Engineer: The target is a YlbF family regulator from Bacillota, and our nanobody is modelled against a mostly helical site with both hydrophobic and charged side chains.

The target sequence is: MDLVSKARELGIEISKSDKFIEYKNLYNQVYKDEKNKEMIDDFRKKVVDYQLNYANKGKESEEELKKLENLQNIMMMNQDLGKFLIAETNFSIELKDIYEAIEKELELE

The starting nanobody is: QLQLVESGGGLVQAGGSMRLSCAASRNIEFMIMGWHRQAPGKQRELVAKIYFDNTYYADSVKGRFTISRDNTKNTVYLQMNSLKVEDTAVYYCAAGYPLLDETYWGQGTQVTVSS

Co-folded model of the target and the binder:
């Protein structure tokens, strides 16, 4: 009955999904290597910075998007980093779909 | 800059089939590609997404529509079967980078399903 308890149940089910399990396993594998960890952290920082400076303000920057694309291409050349980025992206898509399902039930229109 | 050009739209009778194409001006292998649609007076809604081997579909089109891509041609497809009048909309091709929202959009192609 408690909404927080239902949210915790959803979190447990998400943690059982194939996409989360794949993401978690690759995360743990990749983050043991400091060089890999630094590259992943740098990529995430650039994504957050782009969101704050451009996307959230309704703006775009081809120059900054090229930097993100270039870093992504470098990561894809490393088999472990490439697999991790794909798994993180797939899990992120799953979370977005879940969030959108919740929002659909909250529509005011 | 990435340019997306949709084609293949038109008029079709209910129950029919249609295939949309989206030609990209450069390599799309590492991008999340998708199709959205907007019916008159309604909000634009996601139809399908594709990223590497993974596909995602809106509930309203599951089992009827198939998204695919050919990276050698920088092209994304939407095969639409068992079309219904409610599928009538402008269909847009979209591209996004991992972890970002869709950044590039095509101009759209009209699909009209008549009863």
């Amino acid at each position: 009955m408690d909404l927080v308890s239902k949210a915790r149940e959803l979190g447990i089910e998400i943690s059982k999904s194939d996409k989360f399990i794949e993401y978690k396993n690759l995360y743990n594998q990749v983050y043991k290597d400091e060089k890999n960890k630094e590259m992943i952290d740098d990529f995430r920082k650039k994504v957050v910075d782009y969101q704050l400076n451009y996307a959230n303000k309704g703006k775009e920057s081809e120059e900054e998007l090229k930097k993100l694309e270039n870093l992504q291409n470098i990561m894809m050349m490393n088999q472990d980093l490439g697999k991790f980025l794909i798994a993180e992206t797939n899990f992120s898509i799953e979370l977005k779909d879940i969030y959108e399902a919740i929002e659909k039930e909250l529509e005011l229109e | 800059q990435l340019q997306l050009v949709e084609s293949g739209g038109g008029l079709v009778q209910a129950g029919g089939s249609m295939r949309l194409s989206c030609a990209a001006s450069r390599n799309i292998e590492f991008m999340i590609m998708g199709w959205h649609r907007q019916a008159p007076g309604k909000q634009r809604e996601l139809v399908a997404k594709i990223y590497f081997d993974n596909t995602y579909y809106a509930d309203s089109v599951k089992g009827r529509f198939t998204i695919s891509r050919d990276n050698t041609k920088n092209t994304v497809y939407l095969q639409m079967n068992s079309l219904k009048v409610e599928d009538t909309a402008v269909y847009y091709c979209a591209a996004g980078y991992p972890l970002l929202d869709e950044t590039y959009w095509g101009q759209g192609t009209q699909v009209t399903v008549s009863s």

Analyst: All structures and binding effects here are computed, not measured. Numbering runs sequentially along each chain, without an antibody scheme. Each variant is compared with the parent, the best design so far.

Engineer: What happens on mutating tyrosine 51 to serine in CDR2?

Analyst: It is predicted to be harmless, and the parent stays. Tyrosine rests against the target's Ile86 and Thr89, whereas serine hydrogen-bonds to its Asn90. The binder's Phe52 picks up the Thr89 contact, which may help offset the missing ring.

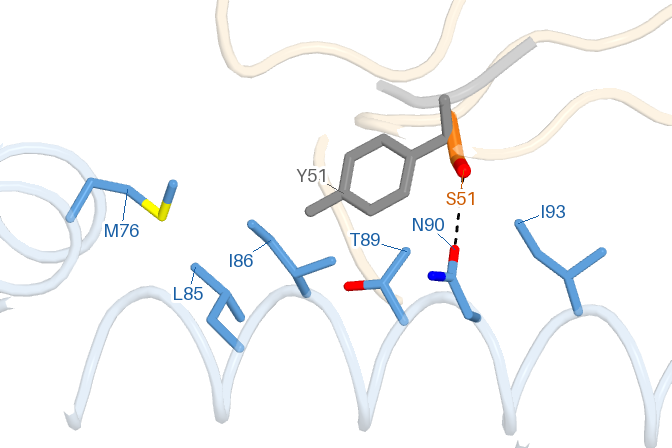
Tyrosine 51 (gray) to serine (orange), with target residues in blue, including Ile86, Thr89 and Asn90. The close-ups each come from a single predicted structure, whose polar contacts are dashed; some don't hold up in repeat predictions, and the text doesn't count them.

Engineer: How about proline 98 to leucine with aspartate 101 to asparagine, both in CDR3?

Analyst: That pair is computed to be strongly unfavorable. In the parent, proline lies against the target's Gln72 and Thr89, and aspartate forms a salt bridge with its Lys96. The variant has no reliable placement, so I cannot separate altered loop shape from lost charge.

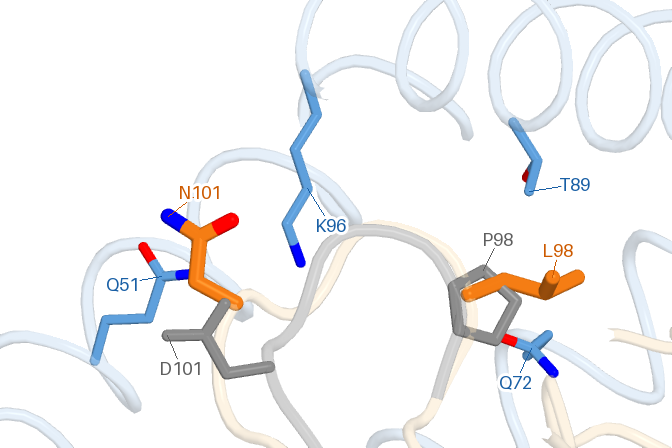
Proline 98 to leucine and aspartate 101 to asparagine, with target Gln72, Thr89 and Lys96.

Engineer: And tyrosine 51 to glutamine with tyrosine 56 to histidine, in CDR2?

Analyst: This variant is far inferior by the score. Tyr51 covers target Ile86 and Thr89, while Tyr56 meets target Lys19 and Ile93. Two more polar replacements may sacrifice too much packing, but the new arrangement is uncertain and neither mutation can be blamed alone.

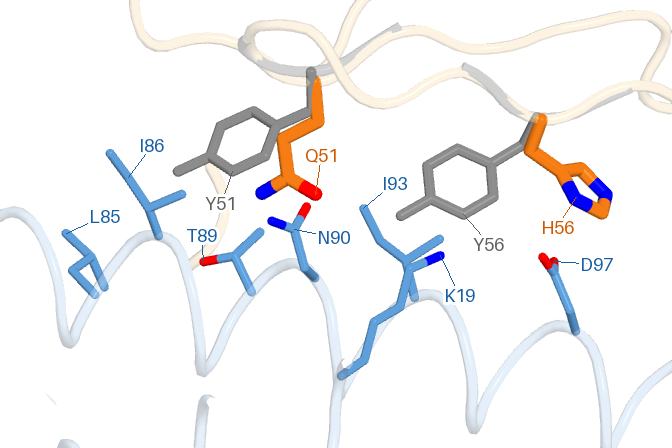
Tyrosine 51 to glutamine and tyrosine 56 to histidine, overlaid on the parent's pose, with target Lys19, Ile86 and Ile93.

Engineer: What about phenylalanine 52 to glycine, in the same loop?

Analyst: It is predicted to be very harmful. The ring sits against two hydrophobic target residues, Met76 and Ile86. Glycine removes the side chain and loosens the backbone, either of which could explain why no convincing complex emerges.

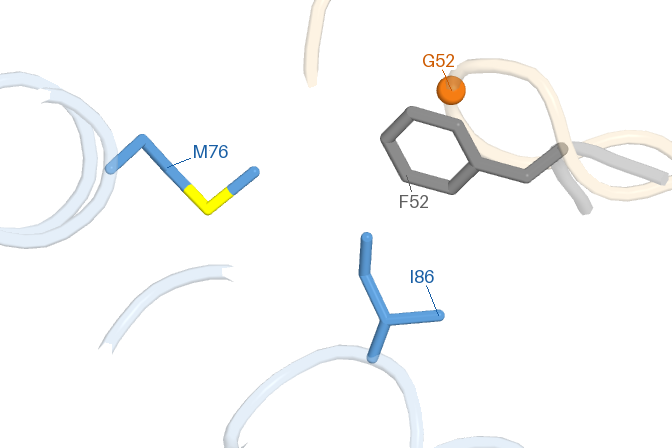
Phenylalanine 52 to glycine, with target Met76 and Ile86.

Engineer: In CDR3, how does tyrosine 97 to threonine fare?

Analyst: The computed effect is strongly unfavorable. Tyrosine reaches the target's Leu65 and Glu69. Threonine may be too short to do so, although the variant's position is too uncertain to assign contacts.

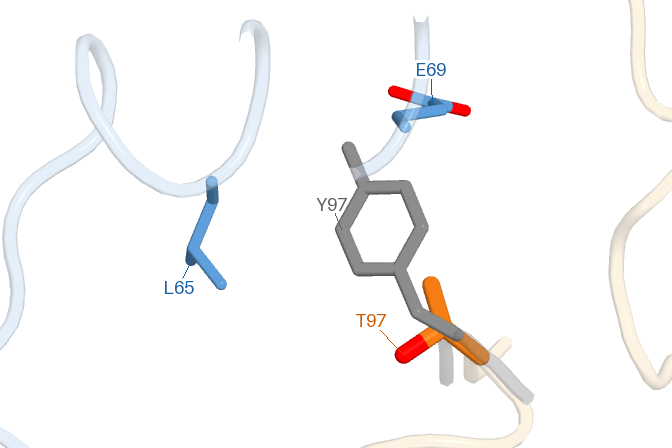
Tyrosine 97 to threonine, with target Leu65 and Glu69.

Engineer: Back in CDR2, what about phenylalanine 52 to valine?

Analyst: That is predicted to be helpful, and it becomes the parent. Valine keeps the contact with target Ile86 but gives up Met76, and the binder's Phe30 leaves target Asn73. Those losses do not explain the gain. Given the glycine result, a compact hydrophobic side chain seems to suit this position.

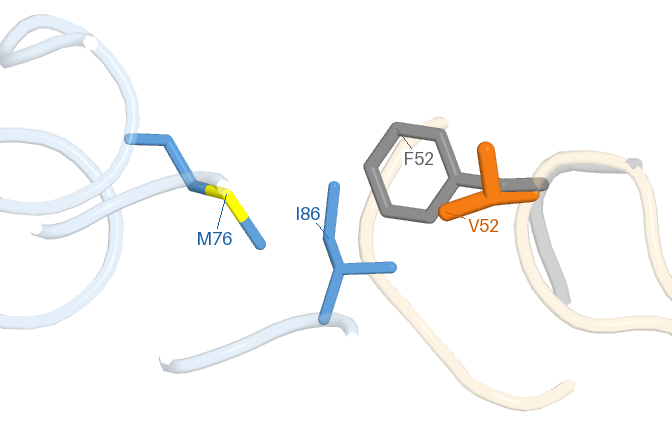
Phenylalanine 52 to valine, with target Met76 and Ile86.

Engineer: What does glutamate 102 to glutamine do in CDR3?

Analyst: It is level with the parent by the score and is not kept. A salt bridge to target Lys96 gives way to packing against Leu65. The binder's Phe30 and Tyr97 exchange some contacts and its Ile32 loses one, so gains and losses may cancel.

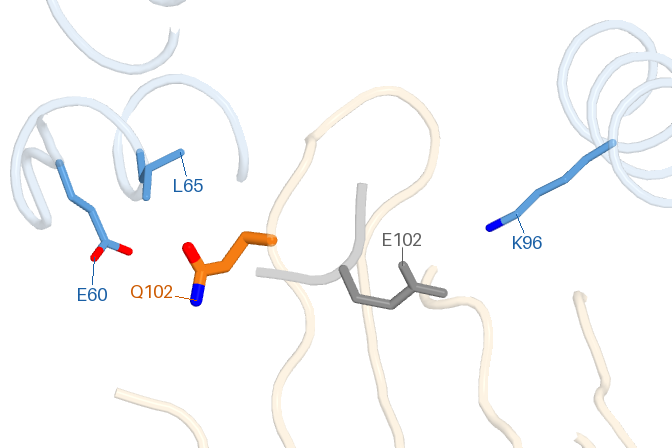
Glutamate 102 to glutamine, with target Glu60, Leu65 and Lys96.

Engineer: And proline 98 to serine?

Analyst: This mutation is predicted to be very harmful. Proline touches target Gln72 and Thr89, while the serine variant cannot be placed with confidence. Serine is more polar and flexible, so the ring may supply both a close fit and a restraint on CDR3.

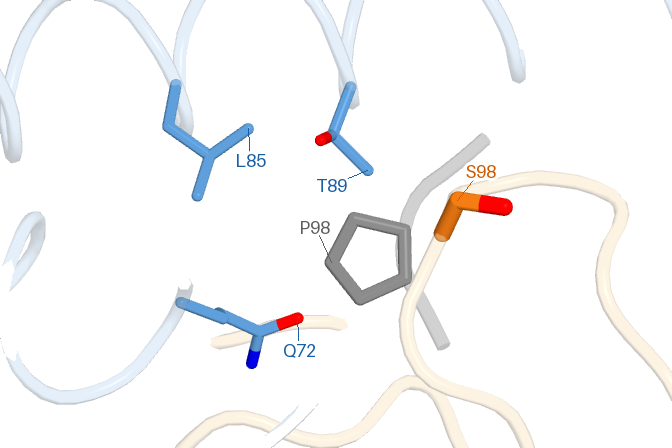
Proline 98 to serine, overlaid on the parent's pose, with target Gln72, Leu85 and Thr89.

Engineer: Next door, how about leucine 99 to histidine?

Analyst: It is computed to be neutral, so leucine stays. Both side chains lean on target Glu88. Histidine adds a backbone hydrogen bond with target Gln51, perhaps offset by the loss of the salt bridge between binder Glu102 and target Lys96.

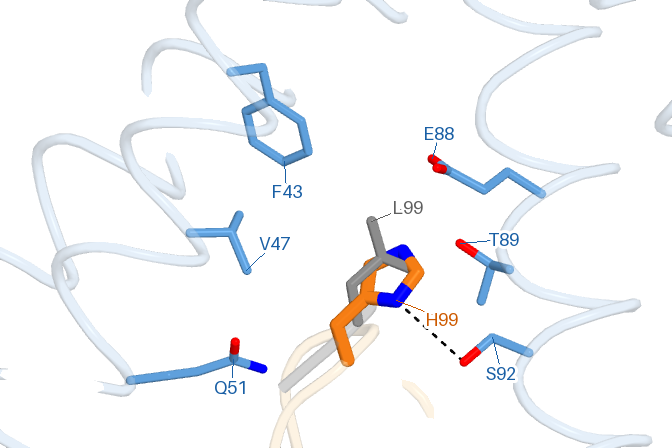
Leucine 99 to histidine, with target Phe43, Val47, Gln51 and Glu88.

Engineer: What about tyrosine 51 to lysine in CDR2, plus threonine 103 to arginine in CDR3?

Analyst: Together they are far inferior by the score. Tyr51 in this parent covers target Ile86, Thr89 and Ile93, while Thr103 only grazes target Glu60 and Leu65. Placing a charge beside the isoleucines may be costly, but the variant has no dependable structure and arginine could contribute.

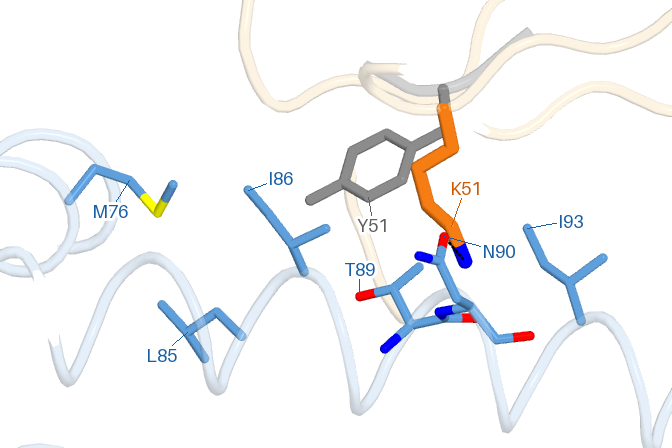
Tyrosine 51 to lysine, with target Ile86, Thr89 and Ile93.

Engineer: And arginine 26 to serine in CDR1, plus leucine 99 to tyrosine in CDR3?

Analyst: The pair is computed to be favorable, and both carry forward. Serine gives up arginine's salt bridge to target Glu69 and finds no lasting partner. Position 99 moves from target Glu88 to Phe43, Val47, Leu68 and Gln72, a largely hydrophobic patch suited to an aromatic ring. Elsewhere, binder Tyr97 loses its packing and Phe30 its backbone hydrogen bond. The new packing plausibly outweighs these losses, though neither mutation is tested alone.

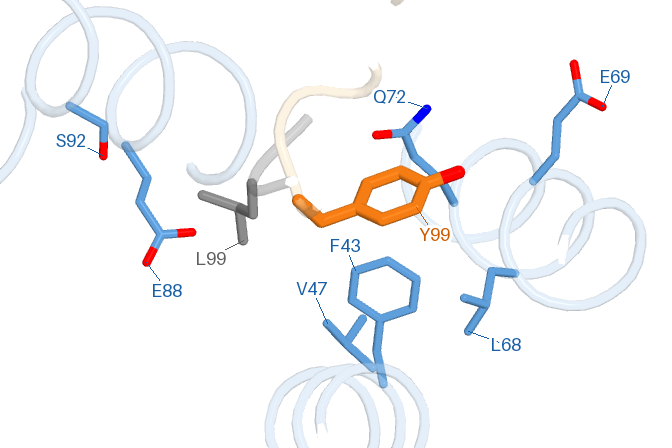
Leucine 99 to tyrosine, with target Phe43, Val47, Leu68, Gln72 and Glu88.

Engineer: How does glutamate 102 to threonine compare?

Analyst: It is inferior by the score. Glutamate now only brushes target Ala55, whereas threonine settles against Leu65. Binder Phe30 and Tyr97 gain contacts, but Tyr99 loses target Val47 and Leu68, and Tyr56 loses target Lys19. These mixed shifts offer no clear cause.

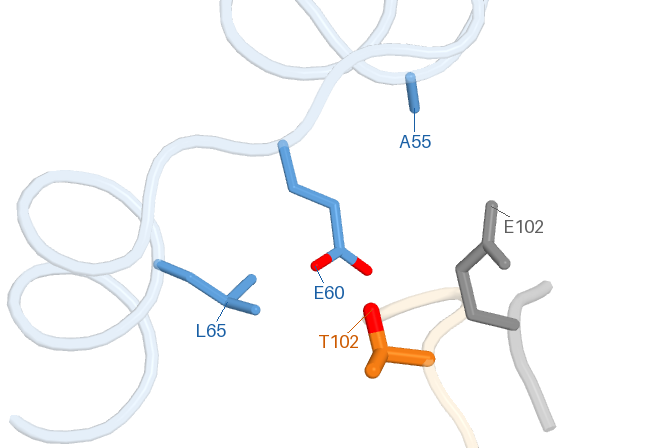
Glutamate 102 to threonine, with target Ala55, Glu60 and Leu65.

Engineer: What about tyrosine 56 to asparagine in CDR2?

Analyst: This variant is superior by the score and becomes the parent. Tyrosine contacts target Lys19 and Ile93 and hydrogen-bonds to Asn90, while asparagine merely skims target Ile93 and Asp97. The large ring appears dispensable here, but the contacts do not explain the improvement.

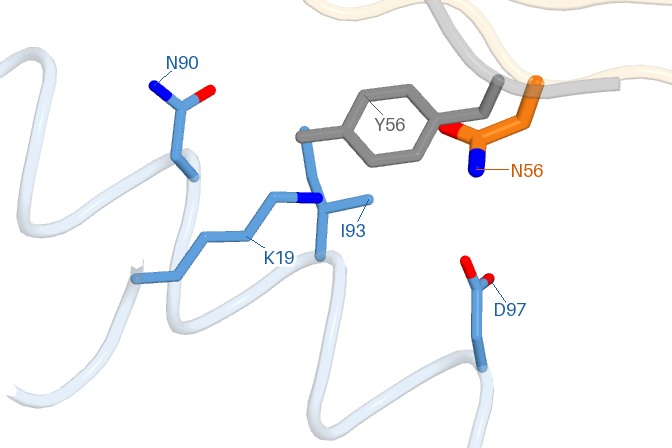
Tyrosine 56 to asparagine, with target Lys19, Asn90, Ile93 and Asp97.

Engineer: And leucine 100 to glycine in CDR3?

Analyst: That is predicted to be harmful. Leucine rests on target Tyr50, whereas glycine hardly reaches target Val47 and Gln51. Despite new contacts elsewhere, binder Tyr99 loses target Leu68 and Gln72, and Ile32 loses target Ile93. Leucine may both supply hydrophobic surface and steady its neighbor.

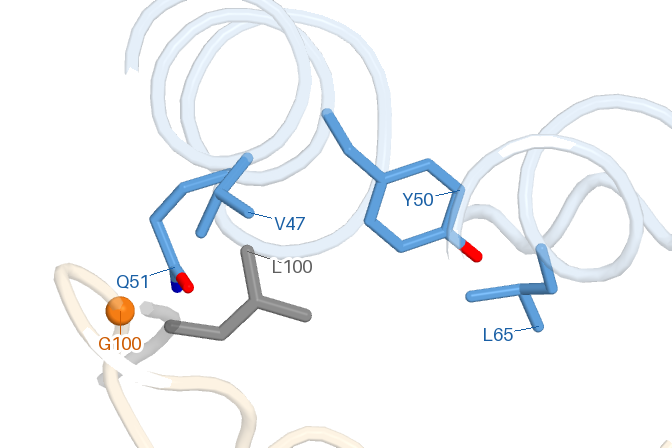
Leucine 100 to glycine, with target Val47, Tyr50 and Gln51.

Engineer: What happens with glutamate 102 to arginine?

Analyst: The mutation is predicted to be harmless, with no gain, so the parent stands. Glutamate sits near the like-charged target Glu60, while arginine forms a salt bridge with Glu62 and touches Leu65. Binder Tyr99 again loses target Val47 and Leu68, so that loss alone cannot explain the threonine result.

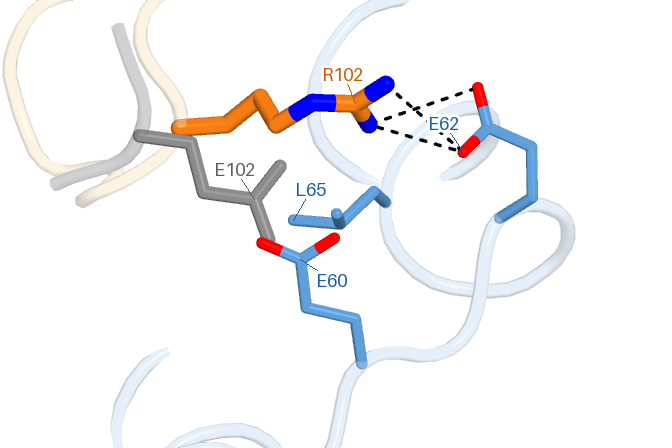
Glutamate 102 to arginine, with the parent overlaid on the new pose beside target Glu60, Glu62 and Leu65.

Engineer: How about proline 98 to glutamine?

Analyst: It is computed to be strongly unfavorable. Glutamine keeps proline's contact with target Thr89 and adds Ser92, while binder Tyr97 and Tyr104 gain contacts and Tyr99 loses target Leu68. Contacts hardly explain so large a drop. As with serine, losing proline's backbone restraint is a plausible cause.

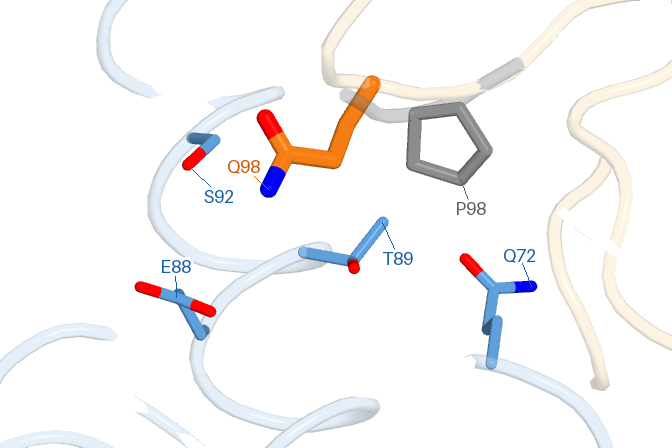
Proline 98 to glutamine, with target Gln72, Thr89 and Ser92.

Engineer: Which design is best overall?

Analyst: It combines arginine 26 to serine, phenylalanine 52 to valine, tyrosine 56 to asparagine and leucine 99 to tyrosine. It is far superior to the start by the score, with a confidently predicted interface.

Its sequence is: QLQLVESGGGLVQAGGSMRLSCAASSNIEFMIMGWHRQAPGKQRELVAKIYVDNTNYADSVKGRFTISRDNTKNTVYLQMNSLKVEDTAVYYCAAGYPYLDETYWGQGTQVTVSS

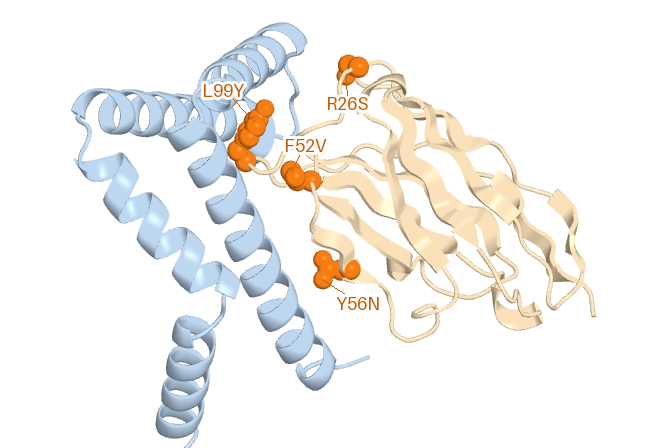
The final complex, with the target pale blue, the binder pale orange and side chains that differ from the start as orange spheres.

Engineer: So what does this target want from a binder?

Analyst: The predictions favor hydrophobic packing from a well-shaped CDR3: proline at 98 against target Thr89, leucine at 100 against target Tyr50, and tyrosine at 99 against target Phe43, Val47 and Leu68. That tyrosine's benefit is seen only alongside serine at 26.

In CDR2, they favor compact valine at 52 against target Ile86, and asparagine over tyrosine at 56. Binder Tyr51 covers target Ile86, Thr89 and Ile93, though serine is tolerated in the starting design. Polar links complete the modelled interface, from binder Lys49, Asn54 and Tyr104 to target Asp97, Asn90 and Glu60 respectively, but no variant tests them.

The predictions argue against replacing Pro98, putting glycine at 52 or 100, or putting threonine at 97 or 102. Lysine or glutamine at 51 is suspect, though each appears only with another mutation. An added salt bridge or hydrogen bond does not by itself ensure better predicted binding.